Reading a minibinder interface on nicotinate-nucleotide adenylyltransferase

A methionine in a short loop just past a helix marks this site on the target, nicotinate-nucleotide adenylyltransferase from Vibrionaceae. Every structure and outcome here is computed by a model, and none has been verified by measurement.

The target sequence is MSEALSKSNDKGSTSVNLKKLDELDVGYHDFAPSIERSVRCTWALNMYIQHVYRVNLSDLLVQKIHNINEALGITVQSIDLNDYKHDFTSSETLNRLIEENEYPKFLWICGLDALKDSHFSGWLRSRLTVRAIRNLRVVFVVDSREDYMEVFCDRRARFYQSTMPLQINTCDSLYTESR

The starting binder, 67 residues long, is MTESDREYLANAAQELVDNDGRPTNTKEIRELKRLALQLMAGGASPEEQDPIFKEFMKEFKKFMKRR

Computed backbone of the complex, before any changes:
Amino acid sequence: MSEALSKSNDKGSTSVNLKKLDELDVGYHDFAPSIERSVRCTWALNMYIQHVYRVNLSDLLVQKIHNINEALGITVQSIDLNDYKHDFTSSETLNRLIEENEYPKFLWICGLDALKDSHFSGWLRSRLTVRAIRNLRVVFVVDSREDYMEVFCDRRARFYQSTMPLQINTCDSLYTESR
Amino acid sequence: MTESDREYLANAAQELVDNDGRPTNTKEIRELKRLALQLMAGGASPEEQDPIFKEFMKEFKKFMKRR
């Protein structure tokens, strides 16, 4: 009973069914907008690929997002794509991090400079746009508007129009303050 | 937005989720989810809510007609 706020970390079980919209209590007139609603909507609306600017991610906000996911039984991880520039197709570690596995995962993806390599970006896009990955949610952490424009807005980019913003502009401003 | 509007939005959003089981979300589905997110998660001020909901309804009706 002490684990009511934490999902069992039983990695030998079947995939955990993610919350449906109605199970996440989306009666919006009773609640102020919040980071909690944003995270719940990422899951309930199947927002598989999102992005956020790093300058908008305070430590308090990141911790809040982690706590909300963990309370739902979701593992939070992060990767830096620059760590895989030389071996991305063969890296067992990278493939395991971005493929569906036995538990739901919220994954921060940093190091978008690596996606200037069109082979890497094409490979990653192919992996992430397969909708069979029901228990993975990805948020790209964007360091600059220039990187955002090159990765997601250039008509020739592999990730052209492939993302939605992570909604962090909410009324619970305590989690957006700089430390 | 009224309570009836919020119920409509919740039901419509569930329909989008039920219909996005293809390997790739279409641009149409992503735009509808973006509008829904603004209404559900607080990206829209009170003054913005009704116009955003009207746009959502317009685009959702087009989506349902294509079905």
């Amino acid at each position: 009973m002490s684990e009511a706020l934490s999902k069992s970390n039983d990695k030998g079980s079947t995939s955990v069914n993610l919350k449906k919209l109605d199970e996440l209590d989306v009666g919006y007139h009773d609640f102020a907008p919040s980071i909690e609603r944003s995270v719940r909507c990422t899951w309930a609306l199947n927002m598989y690929i999102q992005h956020v600017y790093r300058v908008n991610l305070s430590d308090l906000l990141v911790q809040k997002i982690h706590n909300i996911n963990e309370a739902l039984g979701i593992t939070v991880q992060s990767i830096d794509l620059n760590d895989y520039k030389h071996d991305f197709t063969s890296s067992e570690t990278l493939n395991r991090l971005i493929e569906e596995n036995e538990y739901p995962k919220f994954l921060w993806i940093c190091g978008l400079d690596a996606l200037k390599d069109s082979h890497f970006s094409g490979w990653l896009r192919s992996r992430l746009t397969v909708r069979a990955i029901r228990n993975l949610r990805v948020v790209f952490v964007v360091d600059s508007r220039e990187d955002y424009m090159e990765v997601f807005c250039d008509r020739r980019a592999r990730f052209y129009q492939s993302t939605m913003p992570l909604q962090i502009n909410t009324c619970d401003s305590l989690y957006t303050e700089s430390r | 937005m009224t309570e009836s509007d919020r119920e409509y939005l919740a039901n419509a959003a569930q329909e989008l989720v039920d219909n996005d089981g293809r390997p790739t979300n279409t641009k149409e589905i992503r735009e509808l989810k973006r509008l829904a997110l603004q209404l559900m998660a607080g990206g829209a001020s009170p003054e913005e809510q009704d116009p955003i909901f009207k746009e959502f309804m317009k685009e959702f009706k087009k989506f349902m007609k294509r079905r």

That methionine is target M47. The binder's second helix lies against it, while the first passes target Y28 and L45. Each candidate makes changes to the parent, the best binder so far.

1. Binder Q14, in the first helix, grazes target K20 and L21. Is Q14Y predicted to bind better than the parent? No, far more poorly. The model cannot place the candidate reliably. A bulky ring may not fit here, though such light contacts hardly explain the size of the drop.

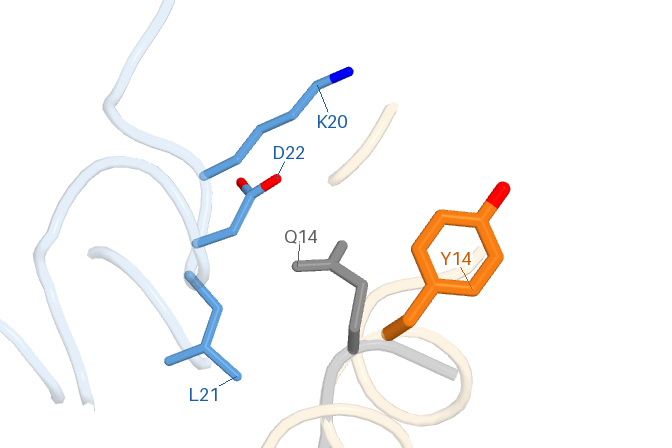
Q14Y laid onto the parent's pose near target K20, L21 and D22, with the old side chain gray, the new one orange and target residues blue. In every panel, a dashed line is a polar contact in that particular model; only those that persist from model to model count as bonds in the text.

2. K27E and K33Y come together in the second helix. Binder K27 brushes target Q161, while K33 hydrogen-bonds to the backbone of target L45 and N46 and rests on M47. Is this candidate expected to be worse at binding? Yes, much worse, with no dependable pose. Tyrosine probably cannot reproduce lysine's backbone bonds, but the charge reversal at 27 may share the blame.

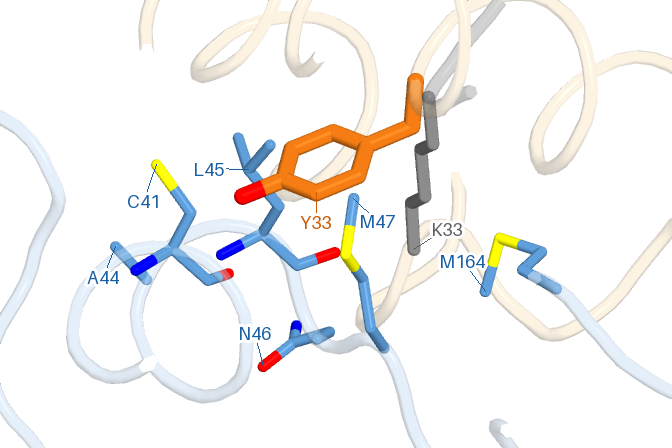
K33Y laid onto the parent's pose near target L45, N46 and M47.

3. Binder G43, in the loop after the second helix, only skims target Q167 and N169. Does G43V retain less predicted affinity? No, it holds more, and becomes the parent. Valine packs on target Q167, probably supplying surface that glycine lacks. Binder R34 gains a bond from its backbone to the same glutamine, and binder M1 and L37 reach target F31 and L45 respectively, although binder M40 leaves target C41.

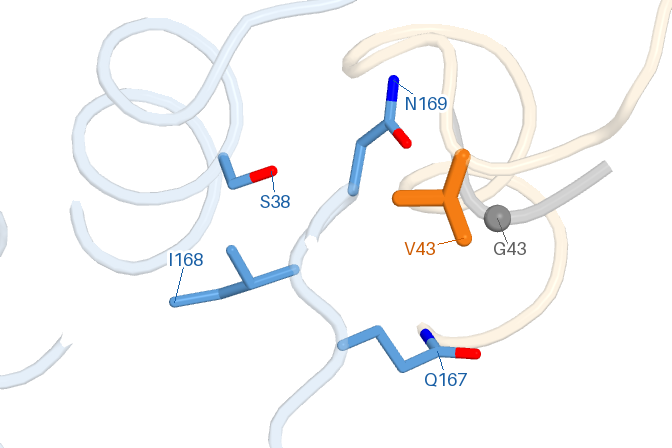
G43V beside target Q167, I168 and N169.

4. Binder K27 makes only glancing contact with target Q161. Is modelled binding diminished by K27R? No, it is about the same, and the parent stays. Arginine finds no lasting partner, which suggests that either positive side chain serves at this edge.

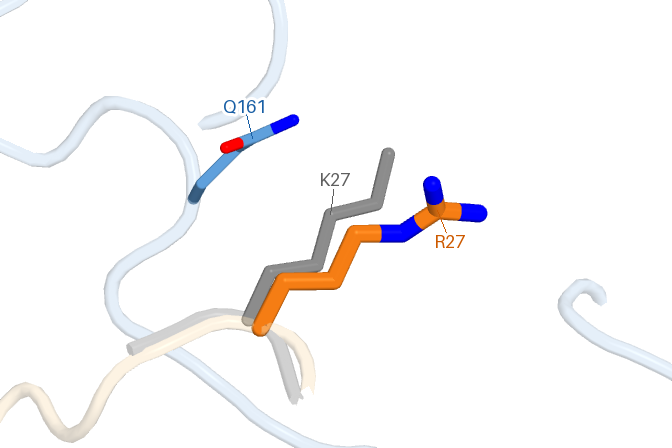
K27R near target Q161.

5. Binder L9, in the first helix, lies against target F31. Does L9Q make a better binder in the model? No, a far poorer one, with no trustworthy placement. Leucine offers the aromatic ring a greasy surface, and a polar amide probably cannot substitute without paying to shed its water.

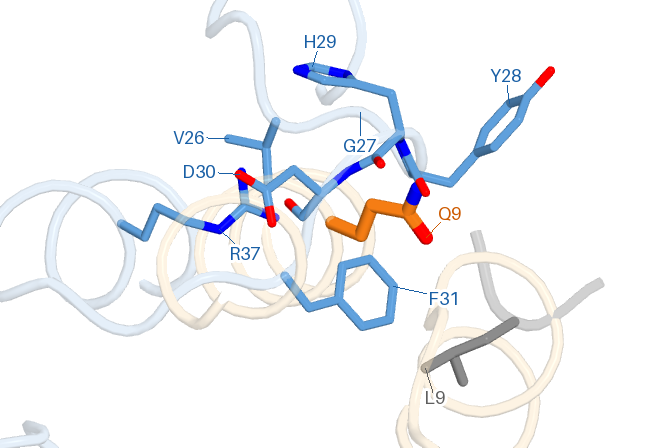
L9Q laid onto the parent's pose near target Y28, F31 and R37.

6. R6D is paired with M40Y. Binder R6 hydrogen-bonds to the backbone of target Y28 and H29 and packs on Y28 and F31. Binder M40 touches target L21 and F31, and its backbone bonds to target R37. Is the pair predicted to be worse at binding? No, it is roughly equivalent, and is not kept. The pose shifts: D6 keeps only target Y28, Y40 meets target L21 and V26, and binder M1 and L9 leave target F31. New contacts with target P33, L45 and N46 may offset the losses.

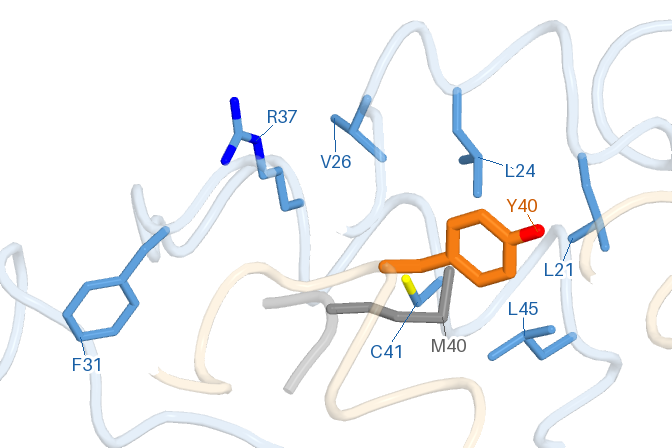
M40Y among target L21, V26 and F31.

7. Binder R30, in the second helix, hydrogen-bonds to the backbone of target Q161 and packs on Q161 and M164. Does R30K retain less computed affinity? Yes, less. Lysine preserves the bond and the M164 contact but no longer packs on Q161, and binder P23 loses target T129. Positive charge alone seems insufficient, perhaps because arginine's broad, flat tip covers more of this loop.

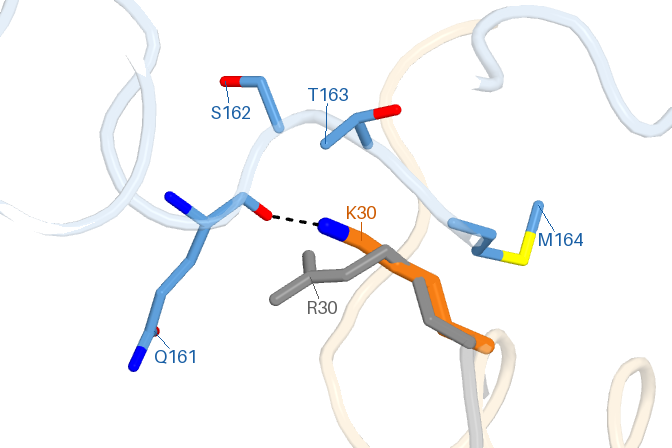
R30K beside target Q161 and M164.

8. Binder K33 bonds to the backbone of target L45 and N46 while lying on M47. Is predicted binding diminished by K33W alone? Yes, severely, and no reliable pose emerges. This isolates position 33. A slender chain ending in an amine can reach backbone oxygens at the end of a target helix, where a rigid ring, here or in candidate 2, probably cannot fit.

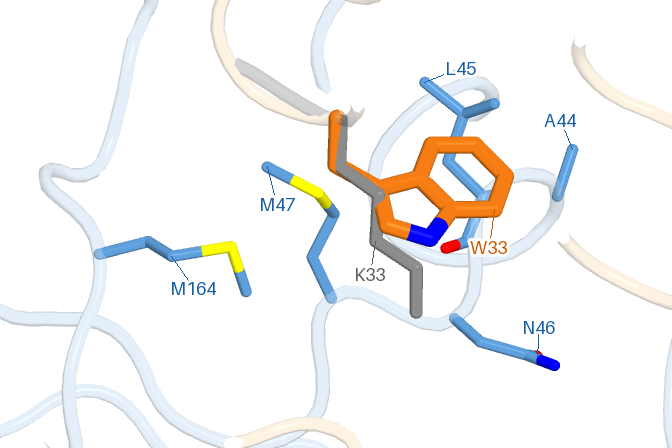
K33W laid onto the parent's pose near target L45, N46 and M47.

9. R30F puts a ring in place of the binder arginine that holds target Q161 and M164. Is it expected to bind better? No, more poorly. Phenylalanine merely grazes M164 and cannot donate a hydrogen bond, a likely cost. Binder R34 picks up target M164, but both it and binder Q38 lose their bonds to target Q167.

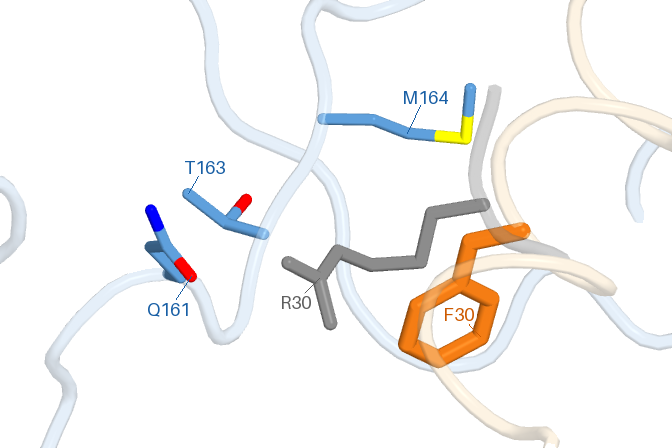
R30F near target Q161, T163 and M164.

10. G21E comes with M40L. Binder G21, in a loop, has no steady partner, while M40 touches target L21, F31 and R37. Is this candidate worse at binding in the model? No, it comes out level, and the parent stands. Binder E21 bonds through its backbone to target R134, and L40 keeps target F31 and R37 but drops L21. Binder R6 also loses its bond to target H29, and binder L37 leaves target L45. Position 40 seems to tolerate another hydrophobic residue, at least in this pairing.

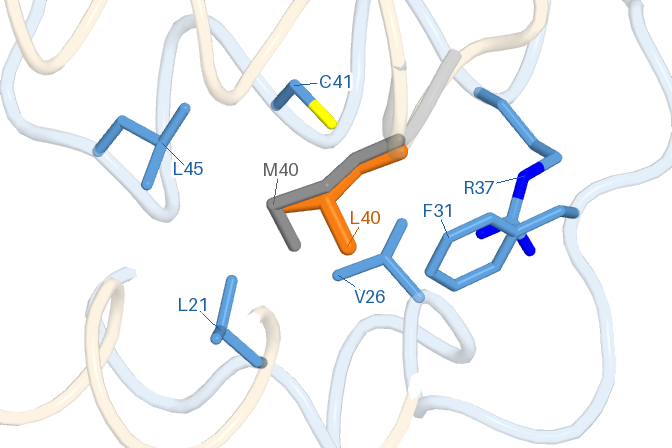
M40L among target L21, F31 and R37.

11. R22Q accompanies A41K. Binder R22, in a loop, has no persistent contact, while A41, in the second helix, sits against target R37 and S38. Does the pair retain less predicted affinity? Yes, far less, and its placement is uncertain. A long, positive lysine could crowd that helix and repel target R37, though R22Q cannot be excluded as a cause.

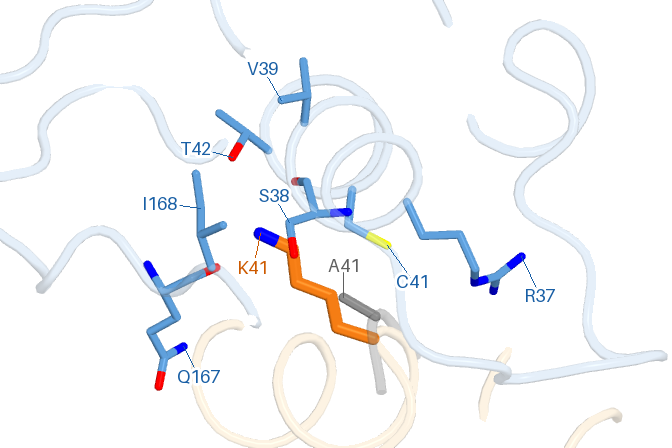
A41K laid onto the parent's pose near target R37, S38 and C41.

12. R30A trims the binder side chain spanning target Q161 and M164 to a methyl group. Is computed binding diminished? Yes, it is. Alanine scarcely reaches M164 and loses Q161 altogether. With no other contacts lost, the arginine's own interactions are the likely difference.

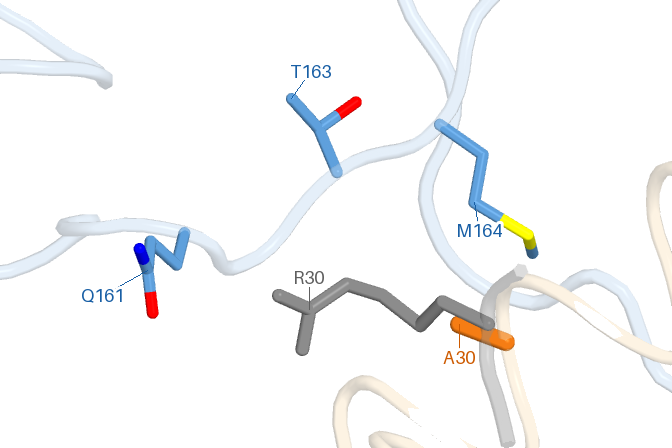
R30A near target Q161, T163 and M164.

13. Binder A36, in the second helix, lightly touches target L45. Is A36H predicted to be the better binder? No, it is far poorer, and the model settles on no convincing pose. Light contact need not mean spare room: alanine may let the helices approach more closely than a polar ring allows.

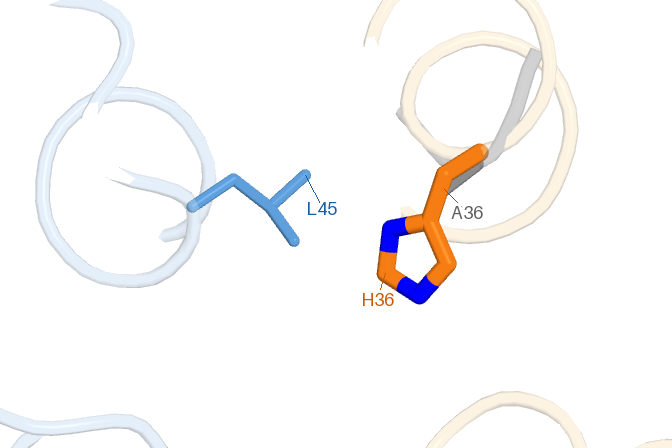
A36H laid onto the parent's pose beside target L45.

14. R6H replaces the binder arginine that bonds to the backbone of target Y28 and H29 and packs on Y28 and F31. Is it expected to be worse at binding? Yes, it is worse. Histidine keeps only the Y28 packing, binder M1 and L9 lose target F31, and binder E7 loses target Y28. A shorter side chain probably anchors this end less well. Candidate 6 absorbs similar losses, perhaps thanks to its accompanying change and shifted pose.

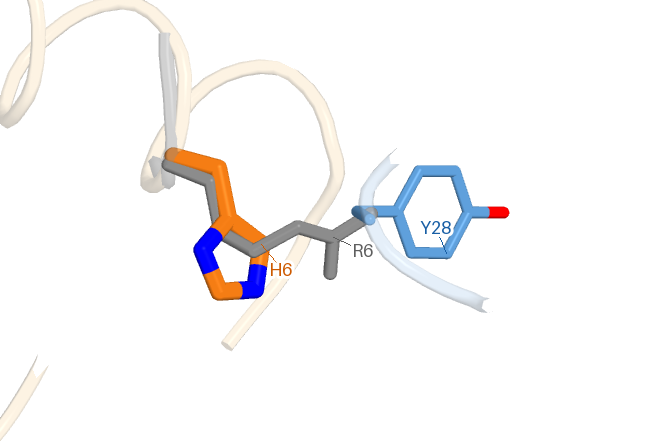
R6H beside target Y28, with the old binder laid onto the new pose.

15. R30Y offers a ring with a hydroxyl where the binder's arginine meets target Q161 and M164. Does it retain less modelled affinity? Yes, it retains less. Tyrosine packs on M164 but makes no bond to Q161. Binder R34 and Q38 lose their bonds to target Q167, and binder A10 leaves target Y28. Like the other replacements, it seems unable to both bond to and cover Q161.

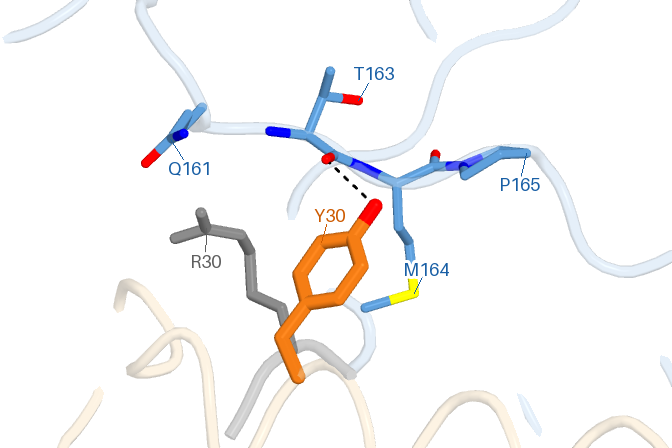
R30Y near target Q161, M164 and P165.

16. L37S is combined with P46D. Binder L37, in the second helix, packs on target C41, L45, M47 and Q167, while P46, in the third, has no stable target contact. Is predicted binding diminished? No, it is enhanced, and this becomes the parent. Serine keeps C41 and M47 and hydrogen-bonds to Q167, while D46 stays clear of the target. Binder A41 gains a backbone-to-backbone bond with target S34 and binder P23 reaches target R131, though some contacts with target Y28 and Q167 go. A small polar residue may let the helix seat better, but neither change is tested alone.

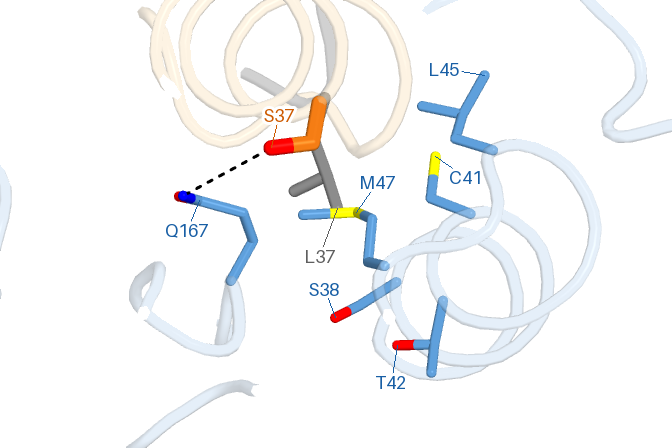
L37S among target C41, M47 and Q167.

17. A10L and A41V enlarge two binder alanines. A10 rests on target Y28, while A41 packs on target S38 and shares a backbone bond with S34. Is the pair predicted to bind better? No, more poorly. The pose shifts, taking L10 to target R40, A44 and L45, and V41 to target R37, S38 and Q167. The S34 bond disappears, binder L9 and D20 lose target F31 and N46 respectively, and binder R6 nears the like-charged target R37. Added bulk at either position may displace the binder.

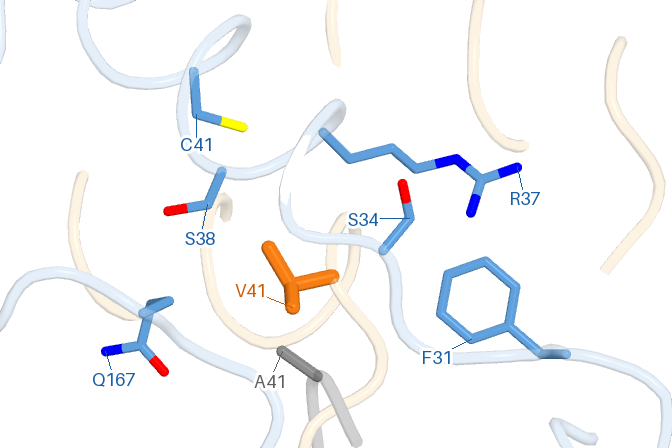
A41V among target S34, R37, S38 and Q167.

The best design is candidate 16, which carries G43V, L37S and P46D and is predicted to bind better than the start, with a confidently modelled interface.

Its sequence is MTESDREYLANAAQELVDNDGRPTNTKEIRELKRLASQLMAGVASDEEQDPIFKEFMKEFKKFMKRR

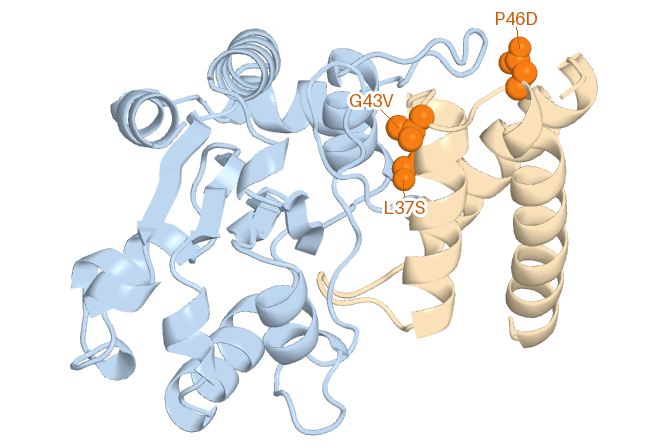
The final complex, with the target pale blue, the binder pale orange and side chains that differ from the start as orange spheres.

The predictions favor long, positive binder side chains that reach the target's backbone: lysine at 33 for target L45 and N46, and arginine at 30 for target Q161 and M164. Arginine also suits position 6, beside target F31, although it is dispensable in one shifted pose. Target F31 favors hydrophobic company, notably binder L9, with more latitude at binder 40. Around target Q167, the model prefers valine at binder 43 and, together with D46, a hydrogen-bonding serine at 37.

The predictions argue against rings at binder 14, 30, 33 and 36, a polar amide at 9, and lysine or alanine at 30. Small residues also look safer at binder 10 and 41, though that evidence comes only from paired changes.